# Designing a minibinder against an Lrp/AsnC family regulator

How can one small protein complement a surface where oily side chains, backbone polar groups and charges of both signs lie close together? Covering the oily parts is generally favorable, but any polar group cut off from water needs a new partner. That is the problem at this site on an Lrp/AsnC family transcriptional regulator from Actinomycetota.

Target sequence: MDATDRRIIGLLQRDARLTYAEVGAAVGLAASSVHDRVRKLEKAGVIRGYRAEVQLDRVGWPITAFVSLALRASSPTDIPGRVAEFPLVESCYSVAGERSYVLVVRAPSTRALEELLDALRGKLEVVTSSTVVLSTPFEHRAVVPTS

Starting 94-residue minibinder: SSEFTEEIKKLIRENFDKAVEELRKRGLTPSEDLREKGFIYITEAMIDLAKKLEKEGMTLSVEISEDDTATFTVRTPSGKVLILEEKISEALAQ

Backbone model:
């Protein structure tokens, strides 16, 4: 991973629809050289995929919550594998501190969120604590510099 | 002005009352689950107001204490702070 690779990543984080020629013009490389670098970054798992960025409240998922989990002695040992079975759980983070995990949950309704919390408690024997997002001033900003 | 402040308090109370009515319909009783479920219902009821306030440069905060007091805080662009408290257990008993 060199400085040119980081610049390519930064450009693609901002606009993944750039052509290899456009990226090459920005970083001083031929399109074929950009293609080879991008392919290597993908194979190495540095670039993990490409997805549309969606405003979820406009497509029926208006509720976002951060759900922290505290484990009990009776909790299963593979919490990440178990929470992956819940489709409303977008992300699972193993965190330091009093809580063991923080989940990002996207829900179509308060009732759906309530049912998820009940299922987490009942099936995984965890204690949950939830913070509901009031608004999202921004998210998912590209942080890798392009220069 | 005091009229603007009273308008915001009225909107918060209306949304709080709606959330409490939903909690009543759920048949929720005092328990550890009530605080978390109360928080999600009360906060969801505030989402539209929070977005409207944000457009005017104001922020709404919602907290629920261990004694089931909901605290709503609005901070204005000038730095003035409006605080409203509602006790969830007392509202459910109404």
């Amino acid at each position: 991973m060199d400085a040119t690779d980081r610049r390519i990543i930064g450009l693609l984080q901002r606009d993944a629809r750039l052509t290899y020629a456009e990226v090459g013009a920005a970083v001083g490389l031929a399109a074929s050289s950009v293609h080879d670098r991008v392919r290597k970054l993908e194979k190495a798992g540095v670039i993990r995929g490409y997805r549309a960025e969606v405003q979820l409240d406009r497509v029926g998922w208006p509720i976002t919550a951060f759900v922290s989990l505290a484990l009990r002695a009776s909790s299963p040992t593979d919490i990440p594998g178990r929470v992956a079975e819940f489709p409303l759980v977008e992300s699972c983070y193993s965190v330091a501190g009093e809580r063991s995990y923080v989940l990002v949950v996207r829900a179509p309704s308060t009732r759906a969120l309530e049912e998820l919390l009940d299922a987490l408690r009942g099936k995984l024997e965890v204690v949950t604590s939830s913070t509901v997002v009031l608004s999202t001033p921004f998210e998912h900003r590209a942080v890798v510099p392009t220069s | 002005s005091s009229e603007f402040t009273e308008e915001i308090k009225k909107l918060i109370r209306e949304n709080f009352d709606k959330a409490v009515e939903e909690l009543r319909k759920r048949g929720l009783t005092p328990s550890e689950d009530l605080r978390e479920k109360g928080f999600i219902y009360i906060t969801e009821a505030m989402i539209d107001l929070a977005k409207k306030l944000e457009k005017e440069g104001m922020t709404l905060s919602v907290e629920i204490s261990e004694d089931d007091t909901a605290t709503f805080t609005v901070r204005t662009p000038s730095g003035k702070v409006l605080i409203l408290e509602e006790k969830i257990s007392e509202a459910l008993a109404q």

All structures and binding outcomes here come from computation, not experiment. Each mutant is made from, and compared with, the parent: the best binder so far.

## Glu36→Val and Glu54→Ile

Can branched hydrocarbons replace two acids on the binder's second helix, its main contact surface? The pair is predicted to be damaging.

In the parent, Glu36 forms a salt bridge with target Arg121 and hydrogen bonds with target Thr128 and Ser130, while Glu54 hydrogen-bonds to target Ser135. Neither new side chain can make such bonds, a plausible cause, though the mutant cannot be placed reliably. The parent stays.

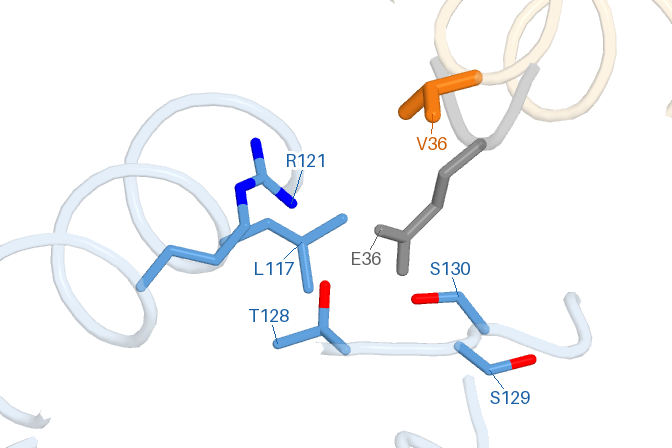
Glu36→Val near target Arg121, Thr128 and Ser130, with the old side chain gray, the new one orange and target residues blue. These views use one predicted model apiece and draw its polar contacts as dashes; the discussion ignores those that don't recur across predictions.

## Lys37→Asn and Thr43→Gln

What do two amides on that helix do? Predicted binding is much stronger, and this mutant becomes the parent.

Lys37 pairs with target Glu114 and Asp118 but sits near the target's positive Arg121. Neutral Asn37 hydrogen-bonds to both Asp118 and Arg121, probably relieving repulsion. Thr43 rests against target Val132 and Leu134, whereas Gln43 touches Val132 and bonds to its backbone. Either edit, or both, could be responsible.

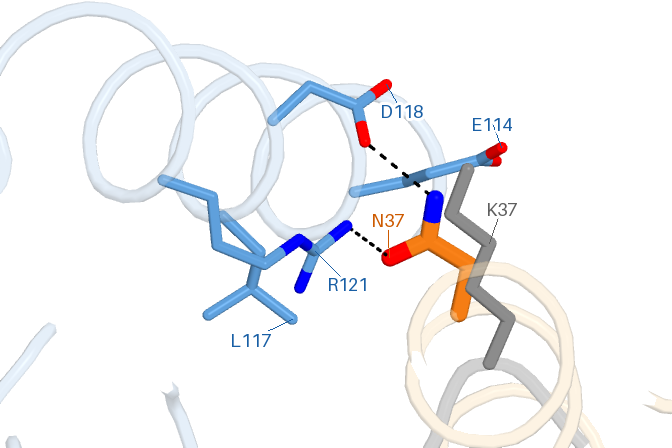
Lys37→Asn near target Glu114, Asp118 and Arg121.

## Asp33→Gln and Ala50→Leu

Does it help to neutralize an acid and enlarge a nonpolar residue on the second helix? This mutant is inferior by the score and is dropped.

Gln33 loses Asp33's salt bridge with target Arg121, while Leu50 simply meets target Leu134, as alanine does. Binder Lys51 also loses its bridge to target Asp57. The losses may outweigh a new hydrogen bond from binder Gln43 to the target's Ser130 backbone.

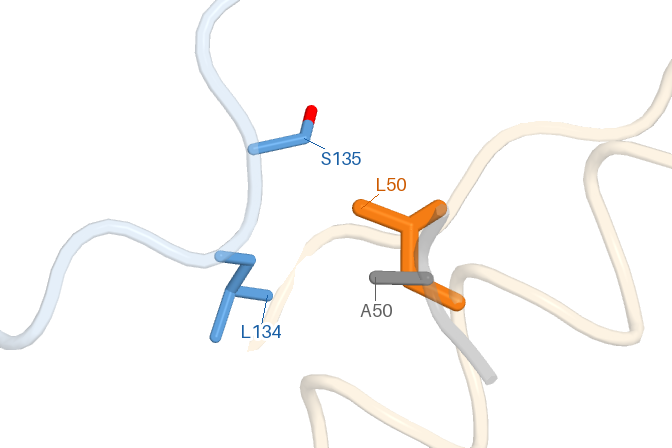
Ala50→Leu near target Leu134 and Ser135.

## Arg26→Ala, Ile40→Leu and Val81→Thr

How do edits spread over two helices and a strand fare? They are predicted to be severely damaging, so none is kept.

On the first helix, Ala26 gives up arginine's salt bridge with target Glu114. On the second, Leu40 still meets target Leu113, Glu114 and Leu117 but loses Thr110 and Val132, suggesting that branching matters even at equal size. Binder position 81 has no lasting target contact in either form.

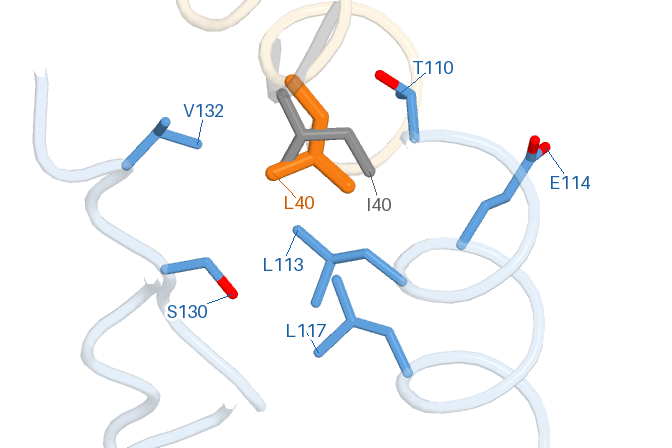
Ile40→Leu among target Thr110, Leu113, Leu117 and Val132.

## Ser31→Pro, Phe39→Tyr and Ile47→Arg

What follows from these three edits along the second helix? The mutant is superior by the score, and all three carry forward.

Arg47 retains isoleucine's packing against target Val132 and Leu134 and adds a hydrogen bond to the target's Pro62 backbone. Its hydrocarbon stem and polar tip seem suited to this mixed patch. Binder positions 31 and 39 make no steady target contact, though they could contribute indirectly.

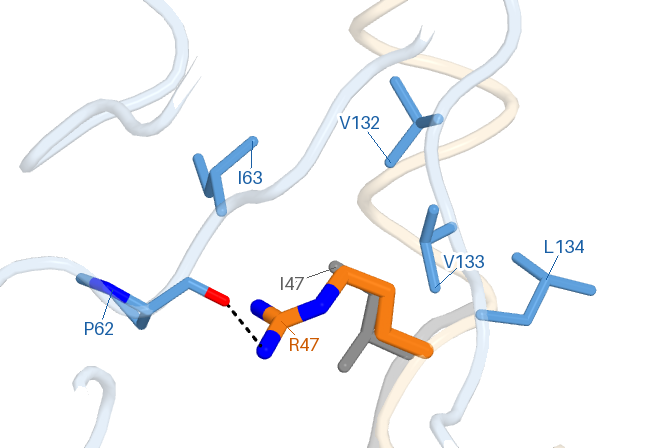
Ile47→Arg near target Pro62, Val132 and Leu134.

## Arg26→Tyr, Tyr41→Ser and Arg47→Val

What if two arginines and a tyrosine change together? Predicted binding is far weaker, and the parent stands.

In the parent, Arg26 and Tyr41 both bond to target Glu114, and Arg47 bonds to target Pro62. The mutant has no dependable bound structure, so the loss of these links is only a likely explanation.

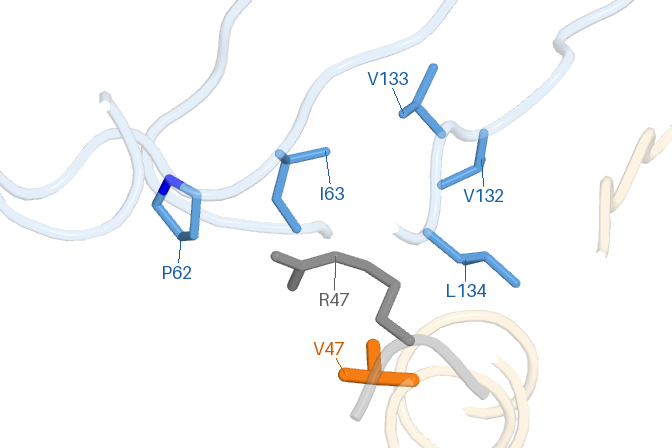
Arg47→Val near target Pro62, Val132 and Leu134.

## Glu36→Asp, Asn37→His and Arg47→Ala

How does the second helix take two shorter side chains and a histidine? The combination is predicted to be damaging and is set aside.

Asp36 only grazes target Arg121, losing glutamate's salt bridge. His37 keeps the hydrogen bond to target Arg121 but not the one to Asp118. Ala47 contacts only target Leu134. Insufficient reach at binder positions 36 and 47 may contribute.

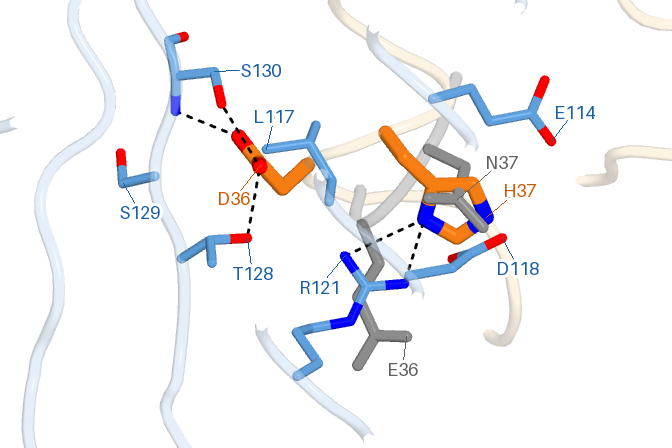
Asn37→His and Glu36→Asp near target Leu117, Asp118 and Arg121.

## Glu44→Ala

What happens when one mid-helix acid is trimmed to a methyl group? The edit is predicted to be advantageous and joins the parent.

Glu44 lies against target Ile63. Ala44 only brushes that residue, and binder Arg47 now packs against it. A carboxylate is probably a poor neighbor for this hydrocarbon, and removing it may also make room for the arginine.

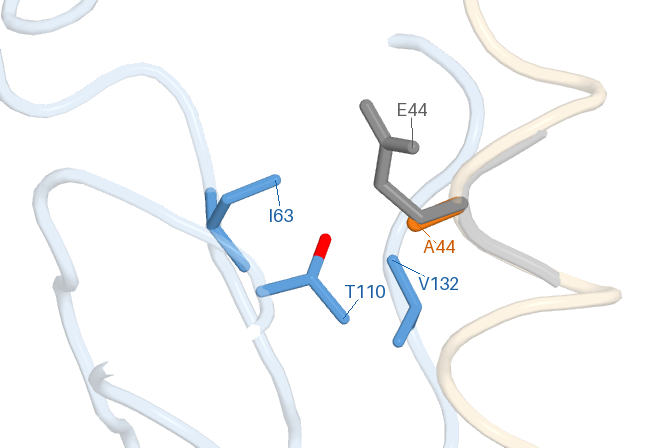
Glu44→Ala near target Ile63, Thr110 and Val132.

## Met46→Asn and Glu54→Ser

Do smaller polar residues suit the later turns of the second helix? Predicted binding is weaker, leaving the parent unchanged.

Asn46 loses methionine's faint contact with target Leu134. Ser54 loses glutamate's hydrogen bond to target Ser135, presumably because it is too short. The two effects cannot be separated.

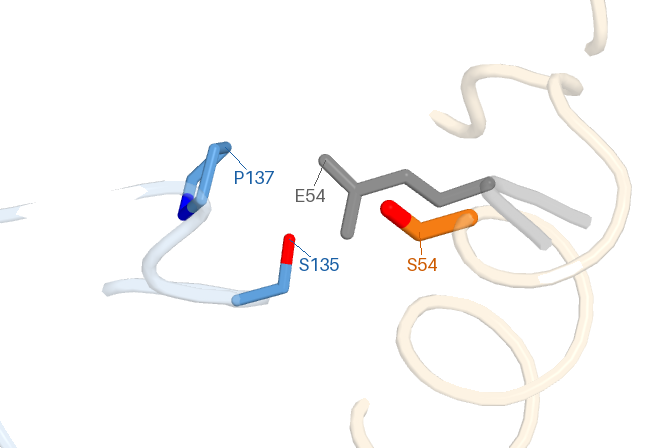
Glu54→Ser near target Ser135 and Pro137.

## Ile40→Met, Arg47→Lys and Glu54→Gln

Are chemically similar residues interchangeable here? By the score, this mutant is far inferior, and it is discarded.

Lys47 reproduces arginine's contacts, and Gln54 keeps the bond to target Ser135 while also touching Pro137. The visible loss is at Met40, which no longer meets target Val132. That makes it the leading suspect, though it is not tested alone.

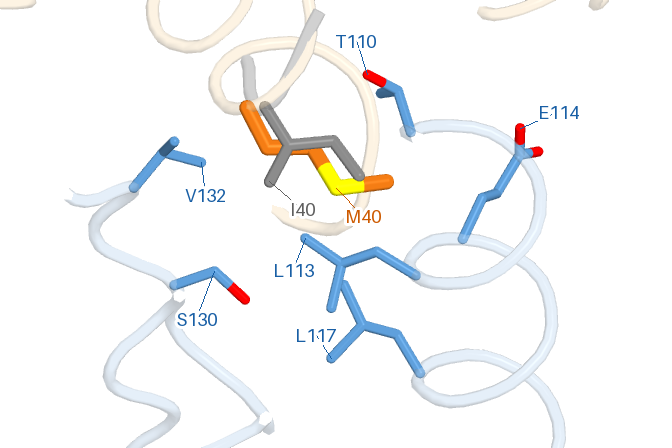
Ile40→Met among target Leu113, Leu117 and Val132.

## Arg47→Tyr, Lys51→Glu and Leu60→Glu

What does a more negative binder achieve? These edits are predicted to be strongly damaging and are not retained.

Tyr47 keeps the bond to target Pro62 but loses packing with Val132. Glu51 loses lysine's contact with target Ser135, and Glu60, on the first strand, only skims the target, as leucine does. Repulsion from target Asp57 or a disturbed binder fold might contribute, but the contacts establish neither.

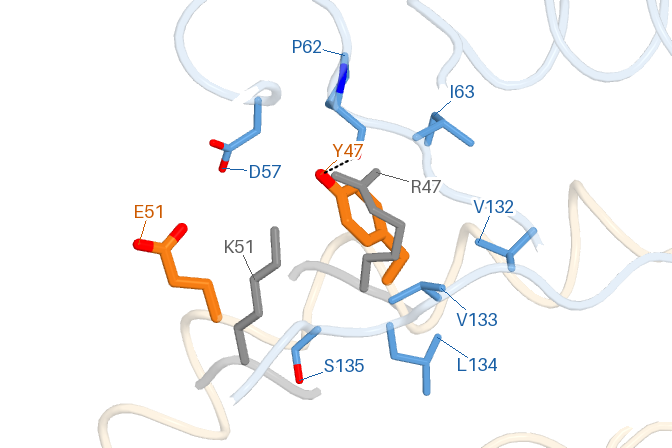
Arg47→Tyr and Lys51→Glu near target Asp57, Pro62, Val132 and Ser135.

## Ile40→Ala and Tyr41→Thr

Can two neighbors on the second helix both shrink? The result is much weaker predicted binding, so the parent remains.

Ala40 keeps only glancing contact with the patch around target Leu113 and Val132 that isoleucine covers. Thr41 still hydrogen-bonds to target Glu114 but lacks the ring's packing against it and Thr110. Less buried surface is a reasonable explanation.

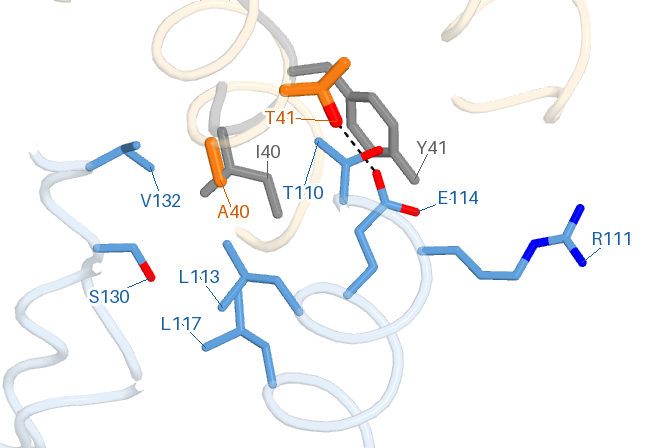
Ile40→Ala and Tyr41→Thr near target Thr110, Leu113, Glu114 and Val132.

## Tyr41→Arg and Ala93→Ser

How does an added positive charge fare alongside an edit near the binder's end? The mutant is greatly inferior by the score, and neither edit is kept.

Like tyrosine, Arg41 packs against target Thr110 and Glu114, now with a hydrogen bond to the first and a salt bridge to the second. Binder position 93 has no steady target contact. Binder Arg26 and Glu36 shift some contacts, but these changes do not clearly explain so large a decline.

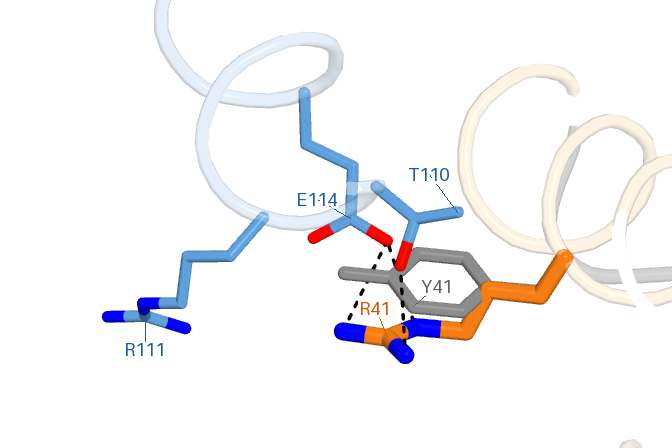
Tyr41→Arg near target Thr110, Arg111 and Glu114.

## Ile40→Tyr

Does an aromatic ring suit binder position 40? This single edit is predicted to be highly damaging, so isoleucine stays.

Tyr40 keeps most of isoleucine's partners but loses target Val132, as leucine and methionine do. Nearby, binder Asn37 loses its hydrogen bond to target Asp118, and the backbone of binder Glu36 loses its bond to target Arg121. The bulky ring probably disturbs how the helix sits.

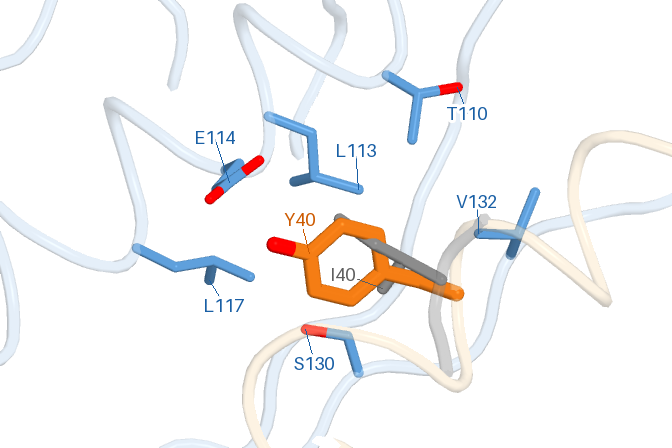
Ile40→Tyr among target Leu113, Leu117 and Val132.

## Lys51→Phe

Can a nonpolar ring replace this second-helix lysine? Predicted binding becomes far weaker, and the parent is retained.

Lys51 rests against target Ser135, while the mutant yields no trustworthy bound arrangement. Given the earlier Glu51 mutant, a positive charge may suit this region near target Asp57. However, the parent has no salt bridge there, so the size of the effect remains unexplained.

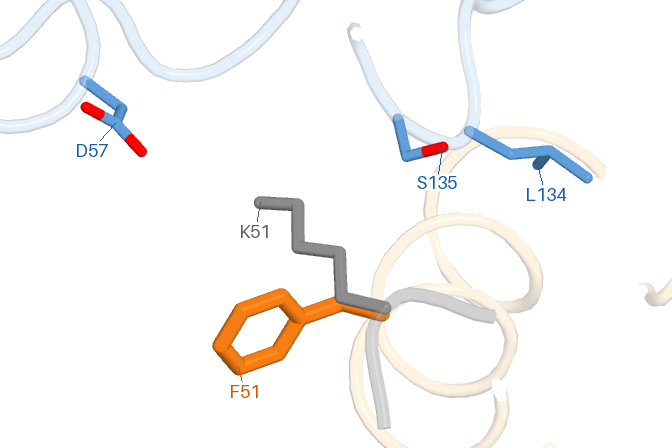
Lys51→Phe, overlaid on the parent's pose, near target Asp57, Leu134 and Ser135.

## What this target wants from a binder

The best design carries Ser31→Pro, Lys37→Asn, Phe39→Tyr, Thr43→Gln, Glu44→Ala and Ile47→Arg. Its predicted binding is much stronger than the starting design's, and its interface is modelled with confidence.

Final sequence: SSEFTEEIKKLIRENFDKAVEELRKRGLTPPEDLRENGYIYIQAAMRDLAKKLEKEGMTLSVEISEDDTATFTVRTPSGKVLILEEKISEALAQ

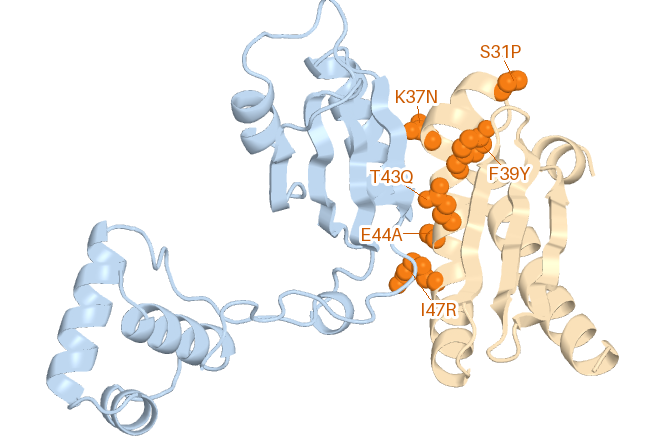
The final complex, with the target pale blue, the binder pale orange and side chains that differ from the start as orange spheres.

The predictions favor a binder helix with Ile40 against target Leu113, Leu117 and Val132, and Tyr41 against target Thr110 and Glu114. They prefer small alanine to glutamate at binder position 44, and lysine to phenylalanine at 51.

The surrounding preferences, like that for Tyr41, rest on combined edits. Binder Arg26 and Glu36 supply opposite charges to target Glu114 and Arg121, respectively, and neutral Asn37 bridges target Asp118 and Arg121. The binder's long, polar Gln43 and Arg47 reach the target backbone, while its Ala50 and Glu54 meet target Leu134 and Ser135.

The predictions argue against reshaping Ile40, shortening the side chains that make those polar links, or assuming that an extra salt bridge guarantees a better design.